Substitutions in a nanobody against an MmcQ family protein

A tryptophan in a loop of the target, an MmcQ family protein, marks the site considered here. Other aromatic side chains lie near it, along with several lysines, so a binder meets both nonpolar surface and positive charge.

The target sequence is: MLTKKELIDYIDETYNLSPEYIFKKFPDYCVFRHQKSKKWFGVLMSVPEEKIYDDASDHRIIDILDLKVDPELGGILRGKEGYFPAYHMNKEHWISVDLRKIEKLDELAGLIDGSFKSTQ

The starting nanobody is: QGQLVESGGGLVQPGGSLRLSCADAGDIDSDFVMAWYRQAPGKERELVARISYYGTAKYADFVKGRFTISRDNAKSTLYLQMNSLKPEDTAMYYCARGHELRGELYIDYWGQGTRVTVSA

Predicted complex (target, then binder):
């Protein structure tokens, strides 16, 4: 399972970017954005599992990452375990990823890079 | 970049009209929400109008149909047509650009503002 720390460290090492905690109502949410343009390419949220999954139990908090994707790719990704229509972001252009369903960051690296470059 | 340059402010009589423009020198992004805010002397900055990339506009209650926000994505330009101006509309008007999360607008950049004065 990919951890929040591993994701944050990867983005820092790869893009020299730190998470920004700009959400007053959600102090644990953070955004990954370009330094100059301020365009968002990732939104990391800690949410109750029952907000994401209908059959969730126990109010467990899970970490999800929203990434910008081409709508066609987004449609394909929604067929994979751990990928779903974006939580809180535009569902046509963003996808949500449950970090618990990702074993290694390499599985996400291409998607993160795609989001980064399409917002550049 | 994140440069926003307002123009079109000035002195106008009550009942008059002004058209504010805001040039966004940065890249167009379908995730950006553009907005006009205003700040009267001694008051807090307040939202006047906001518009999504796709043209969906929302207005503050005090606008009451007198103002129209629009954007020209090809020219990277935001407009505010202000009609039936009142002395209460006297303020510094700011162009703003941001992102939306869960329907709430988070401003990334502010312009320096253009002054609108409505006086007899």
């Amino acid at each position: 399972m990919l951890t929040k720390k591993e994701l944050i460290d990867y983005i820092d090492e790869t893009y020299n970017l730190s998470p920004e905690y700009i959400f007053k109502k959600f102090p644990d949410y953070c955004v990954f954005r370009h330094q100059k343009s301020k365009k968002w390419f990732g939104v990391l949220m800690s949410v109750p599992e029952e907000k994401i999954y209908d059959d969730a139990s126990d109010h467990r908090i899970i970490d999800i990452l929203d990434l910008k994707v081409d709508p066609e790719l987004g449609g394909i990704l929604r067929g994979k375990e751990g990928y779903f229509p974006a939580y809180h972001m535009n569902k046509e252009h963003w996808i949500s990823v449950d970090l618990r369903k990702i074993e290694k960051l390499d599985e996400l690296a291409g998607l993160i890079d795609g989001s980064f470059k399409s917002t550049q | 970049q994140g440069q926003l340059v307002e123009s079109g402010g000035g002195l106008v009589q009550p009942g008059g009209s002004l058209r504010l423009s805001c040039a966004d020198a940065g890249d167009i992004d379908s995730d950006f929400v553009m907005a006009w805010y205003r700040q009267a002397p001694g008051k807090e900055r307040e939202l006047v109008a906001r518009i999504s990339y796709y043209g969906t506009a929302k207005y503050a209650d005090f606008v009451k149909g007198r103002f129209t926000i629009s954007r020209d994505n090809a020219k990277s330009t935001l407009y505010l047509q202000m009609n039936s101006l009142k002395p209460e509309d006297t303020a510094m008007y700011y162009c703003a650009r941001g992102h939306e999360l869960r329907g709430e607008l988070y401003i990334d950049y502010w312009g320096q503002g253009t002054r609108v004065t409505v006086s007899a």

All structures and changes in binding described here are computational predictions, not experimental observations. Residues are numbered sequentially along each chain, not by an antibody convention.

The tryptophan is target Trp40, and the starting nanobody meets it with His99, Leu101 and Tyr106 of its third binding loop, CDR3. Aspartates in CDR1 pair with target Lys39 and Lys68, while CDR2 reaches target His93. Each variant is made from the incumbent, the best design so far, and compared with it.

The first variant, L101Y/R102L/D108W, alters CDR3 and is predicted to bind far more weakly. In the incumbent, Leu101 sits among target Phe23, Tyr29, Trp40, His88 and Met89. Binder Arg102 lies against target Phe26 and His88, and binder Asp108 forms a salt bridge with target Arg33. The variant cannot be placed reliably on the target, so its new contacts are unknown, and no single substitution can be blamed.

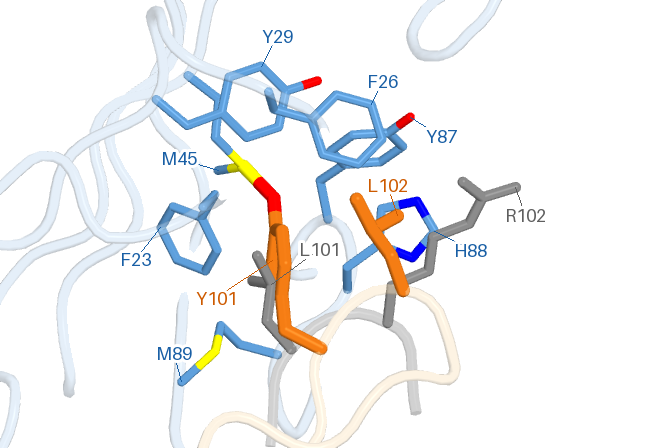
L101Y and R102L near target Phe23, Phe26, Tyr29, His88 and Met89, with old side chains in gray, new ones in orange and target residues in blue. In every panel, a dashed line is a polar contact in that particular model; the text follows the consensus of the predictions, so the two can differ.

E104K, also in CDR3, is likewise predicted to bind much more weakly. The original glutamate forms a salt bridge with target Lys25. No dependable structure emerges for the variant, but replacing an attraction with repulsion between lysines is a plausible cause.

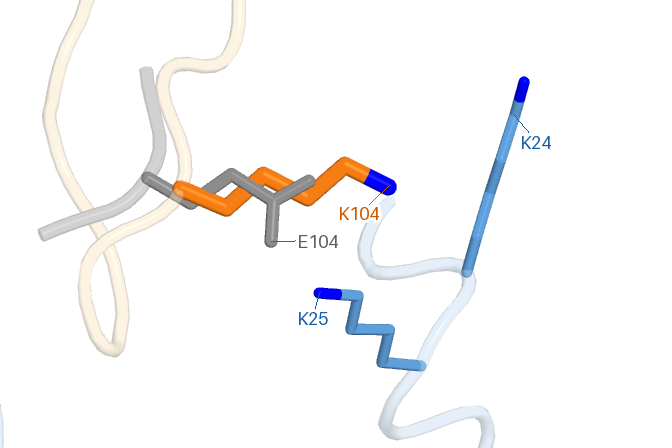
E104K, overlaid on the earlier design's pose, beside target Lys24 and Lys25.

With D29S/Y54M/E100G, which touches all three loops, predicted binding is far weaker. Binder Asp29 normally pairs with target Lys68, and binder Tyr54 hydrogen-bonds to target His93. Binder Glu100 only grazes the site. Serine lacks the charge, methionine lacks the hydroxyl, and glycine may loosen CDR3, but the variant's placement is uncertain and these effects cannot be separated.

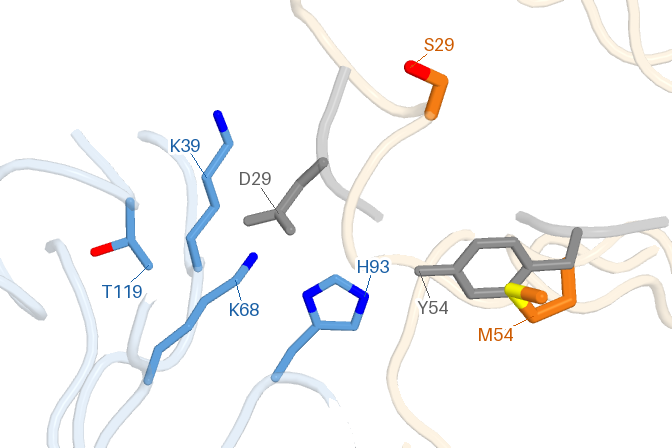
D29S and Y54M, overlaid on the earlier design's pose, with target Lys39, Lys68 and His93.

The CDR3 variant Y106G is predicted to bind far more weakly. In the incumbent, the tyrosine rests against target Phe23 and Trp40. Glycine has no side chain to cover these rings and makes the backbone more flexible. Either effect could explain why the modelled complex has no trustworthy arrangement.

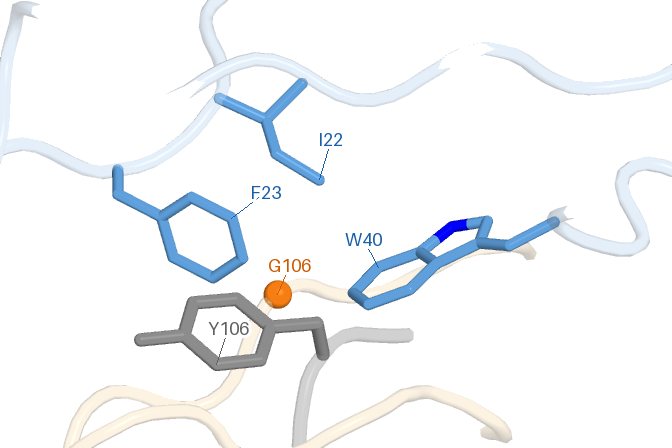
Y106G with target Ile22, Phe23 and Trp40.

Enlarging a CDR3 ring through H99W also gives much weaker predicted binding. The histidine lies against target Lys39 and Trp40 and hydrogen-bonds to both the backbone and the side chain of Trp40. Tryptophan is bulkier and lacks histidine's acceptor nitrogen, so it probably cannot reproduce this geometry, although its own contacts remain unresolved.

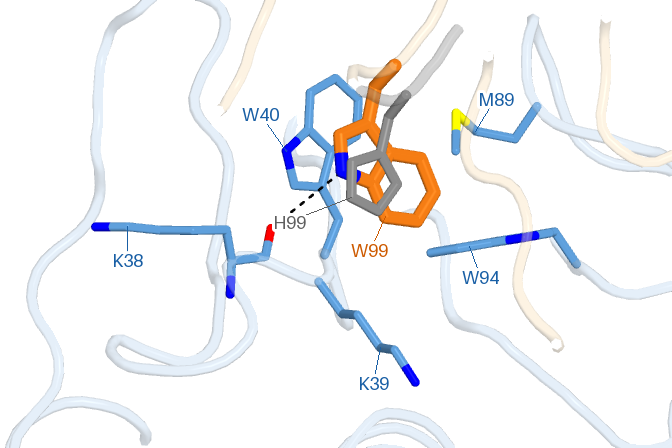
H99W among target Lys38, Lys39, Trp40, Met89 and Trp94.

I28V, in CDR1, is predicted to bind about as tightly as the incumbent. Neither isoleucine nor the slightly smaller valine keeps in contact with the target, which fits the lack of effect. The substitution is not kept.

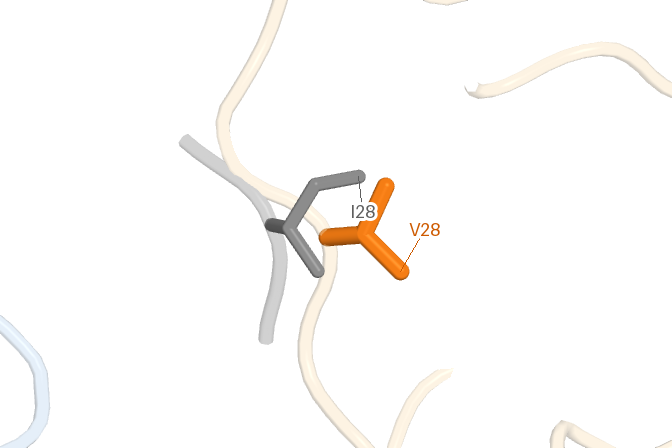
I28V, with no target residue near enough to be drawn.

E104D leaves predicted binding essentially unchanged as well. Aspartate retains the salt bridge with target Lys25 but loses the glutamate's packing against it. Elsewhere, binder Tyr54 settles against target His93, and binder Arg102 comes close to the like charge of Lys25. Taken with E104K, this suggests that charge matters more than length at position 104. The incumbent stays.

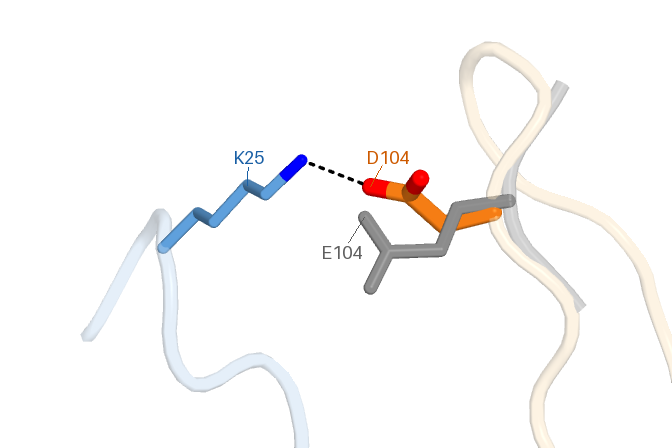
E104D beside target Lys25.

The combination D29Q/R102M/Y106F is predicted to bind more weakly. In CDR1, Gln29 still touches target Lys39 but gives up the salt bridge to Lys68. In CDR3, Met102 lies against target Phe26, Tyr29 and His88 without the former backbone hydrogen bond to His88, while binder Phe106 keeps the tyrosine's partners and adds target Ile22. Binder Leu101 also loses target Tyr29, and binder Glu104 loses its salt bridge. The added nonpolar contact apparently fails to repay these losses, though each substitution's share is unknown.

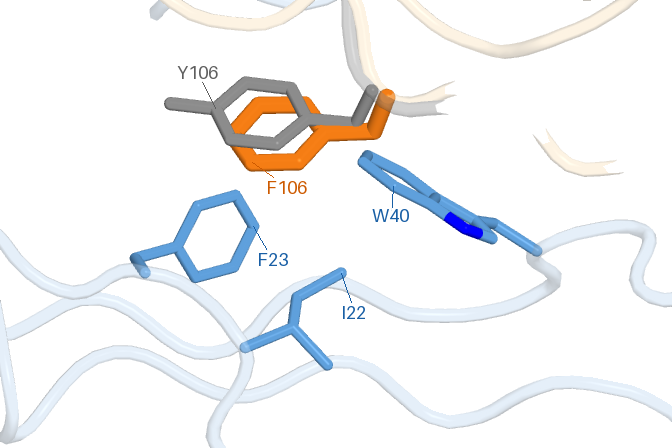
Y106F with target Ile22, Phe23 and Trp40.

Weaker binding is also predicted for D31Y in CDR1. The aspartate fits against target Lys68 and Trp94, making a salt bridge with the first and a hydrogen bond with the second. Tyrosine keeps only the packing on Lys68. The bridge from binder Asp29 to Lys68 and a hydrogen bond from binder His99 to target Trp40 disappear too, suggesting that the small carboxylate supports a wider polar network.

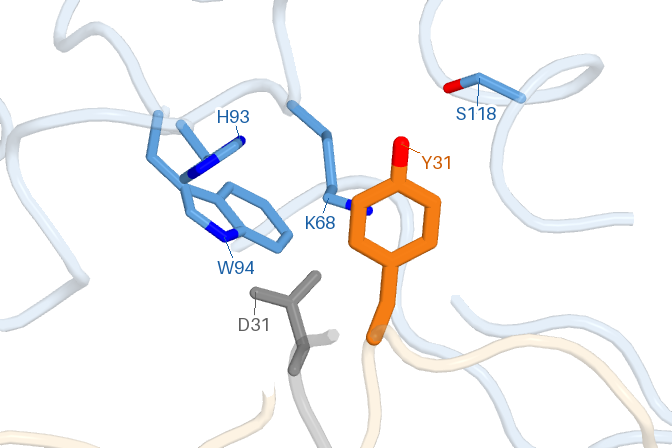
D31Y near target Lys68, His93 and Trp94.

H99L/L101R/E104Q, all in CDR3, is predicted to bind far more weakly. Leucine cannot make the histidine's side-chain hydrogen bonds to target Trp40, arginine brings charge to a largely nonpolar pocket, and glutamine cannot form a salt bridge with target Lys25. Any of these may contribute, but there is no reliable model of the complex to distinguish them.

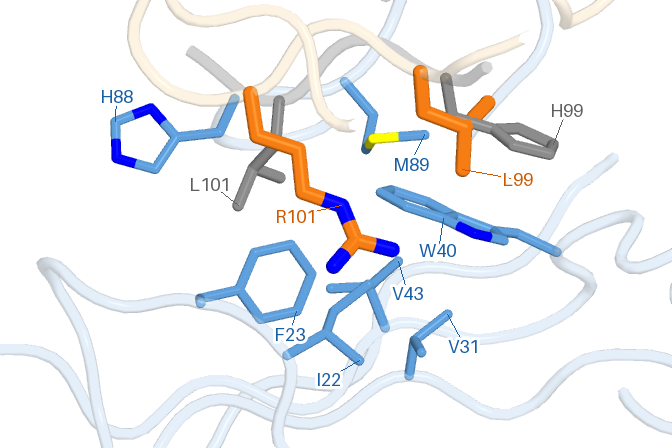
L101R and H99L, overlaid on the earlier design's pose, near target Phe23, Trp40, Val43, His88 and Met89.

For I28Y, predicted binding is about the same as the incumbent's. Even this larger CDR1 side chain finds no lasting partner on the target, just as isoleucine and valine find none. The starting design remains the incumbent.

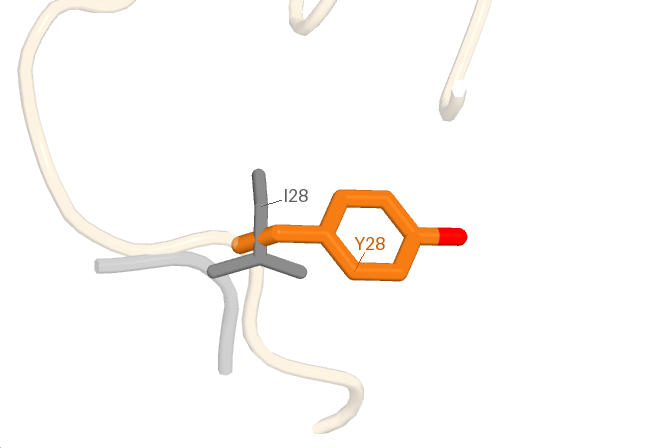
I28Y, with no target residue within drawing range.

L101F, in CDR3, is predicted to bind more tightly. Phenylalanine keeps the leucine's contacts with target Phe23, Tyr29, Trp40, His88 and Met89, and also reaches Val43 and Met45 on the target's strand. The ring probably fills the pocket more completely without introducing a polar group. Elsewhere, binder Asp108 gains a hydrogen bond to target Trp40, binder Tyr54 packs against target His93, and binder Arg102 approaches the positive charge of target Lys25. This variant becomes the incumbent.

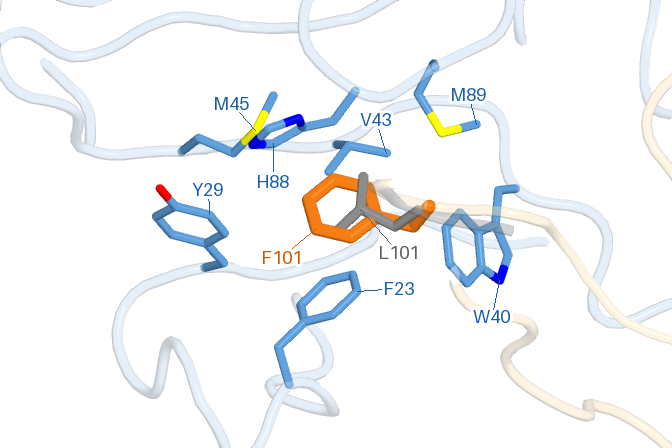
L101F among target Phe23, Tyr29, Trp40, Val43, Met45, His88 and Met89.

Against that design, the CDR3 variant F101L/Y106I/Y109E is predicted to bind more weakly. Restoring leucine gives up target Val43 and Met45. Binder Ile106 touches target Ile22 and Phe23 but not Trp40, and binder Glu109 loses the tyrosine's packing on target Lys38 and its hydrogen bond to the backbone of Lys36. New hydrogen bonds from binder Arg102 and Glu104 evidently do not compensate. The reversion probably explains some of the decline, while the separate effects of the other substitutions are unknown.

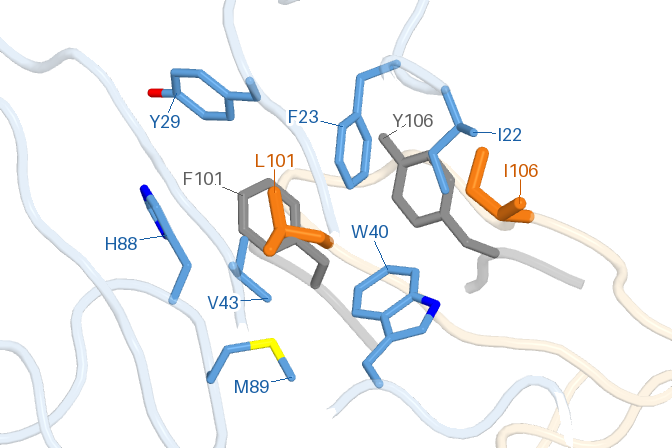
F101L and Y106I near target Ile22, Phe23, Tyr29, Trp40 and Val43.

I28L/F32D/A57T, spanning CDR1 and CDR2, is predicted to bind more tightly. Where binder Phe32 rests against target Lys39, Asp32 forms a salt bridge, and binder Asp27 gains a backbone hydrogen bond to the same lysine. Binder Leu28 only brushes Lys39, and position 57 has no persistent contact before or after. The new charge pair is a reasonable explanation, but no variant tests it alone. All three substitutions join Phe101 in the new incumbent.

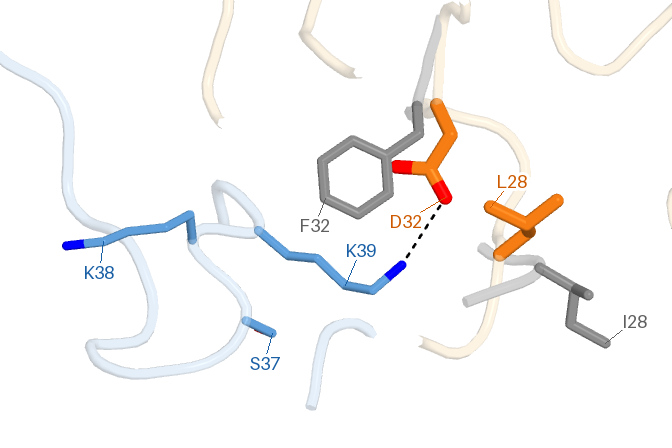
F32D and I28L beside target Ser37, Lys38 and Lys39.

L28Q/R102N/D108I makes no clear difference to predicted binding. Binder Gln28 loses the faint touch on target Lys39. In CDR3, Asn102 leaves target Phe26 but keeps the backbone hydrogen bond with His88, adds another hydrogen bond to it, and removes the positive charge near target Lys25. Binder Ile108 lies against target Lys38 and Lys39, without the aspartate's polar links to Arg33 and Trp40. Gains and losses may cancel, and the incumbent is retained.

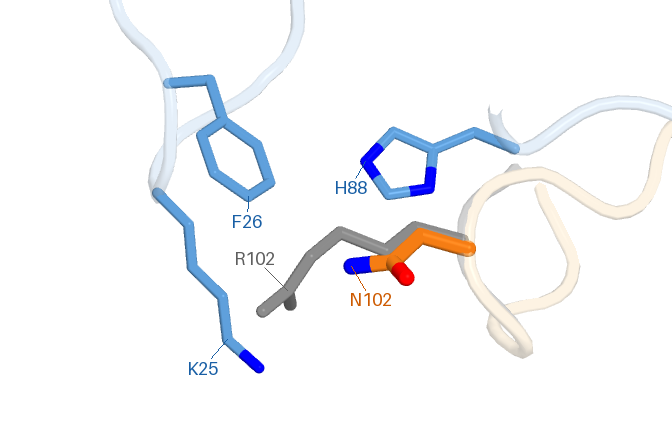
R102N with target Lys25, Phe26 and His88.

The CDR2 variant Y54N is predicted to bind about equally tightly. The shorter asparagine loses the tyrosine's hydrogen bond to target His93 and makes no steady contact in its place. That bond therefore seems to contribute little, perhaps because water can replace it. Tyr54 stays in the incumbent.

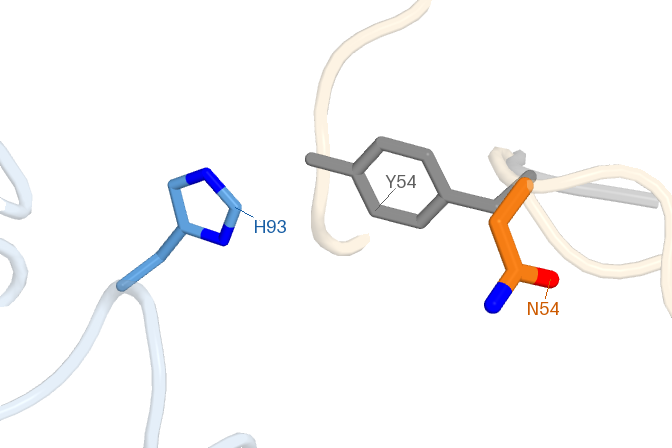
Y54N near target His93.

With S30E in CDR1, the nanobody is predicted to bind more tightly. Serine hydrogen-bonds to target Lys68 and touches His93. Glutamate packs against both, forms a salt bridge with Lys68 and hydrogen-bonds to His93. Its greater reach and negative charge appear to suit this basic patch, and the substitution is kept.

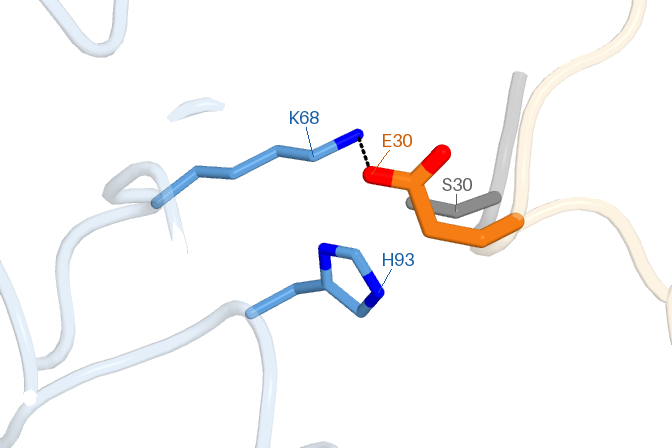
S30E with target Lys68 and His93.

The best design overall carries I28L/S30E/F32D/A57T/L101F and is predicted to bind far more tightly than the starting nanobody, with a confidently modelled interface.

Its sequence is: QGQLVESGGGLVQPGGSLRLSCADAGDLDEDDVMAWYRQAPGKERELVARISYYGTTKYADFVKGRFTISRDNAKSTLYLQMNSLKPEDTAMYYCARGHEFRGELYIDYWGQGTRVTVSA

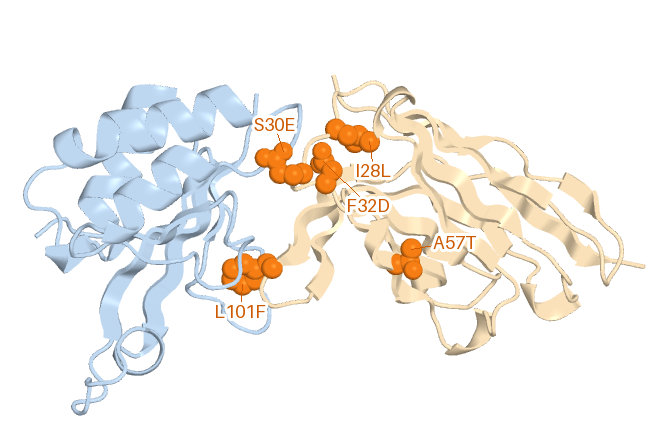
The whole final complex, with the target in pale blue, the binder in pale orange and side chains that differ from the start as orange spheres.

The predictions favor a binder that meets the target's nonpolar pocket with CDR3 rings and its lysines with CDR1 acids. In CDR3, position 101 does best with phenylalanine, which reaches target Val43 and Met45. Histidine at 99 supplies hydrogen bonds to target Trp40, and an aromatic ring at 106 covers target Phe23 and Trp40. In CDR1, the favored run is Asp29, Glu30, Asp31 and Asp32, which together engage target Lys39, Lys68, His93 and Trp94. The evidence is most direct for positions 30 and 31, each changed alone.

Binder position 104 accepts either acid, although its salt bridge to target Lys25 is not a steady feature of the final model. Positions 28 and 54 appear tolerant, while the needs of 102, 108 and 109 are less certain because they change only in combinations. The predictions argue against tryptophan at 99, glycine at 106, lysine at 104 and tyrosine at 31, and they suggest caution with any substitution that removes an acid facing target Lys68.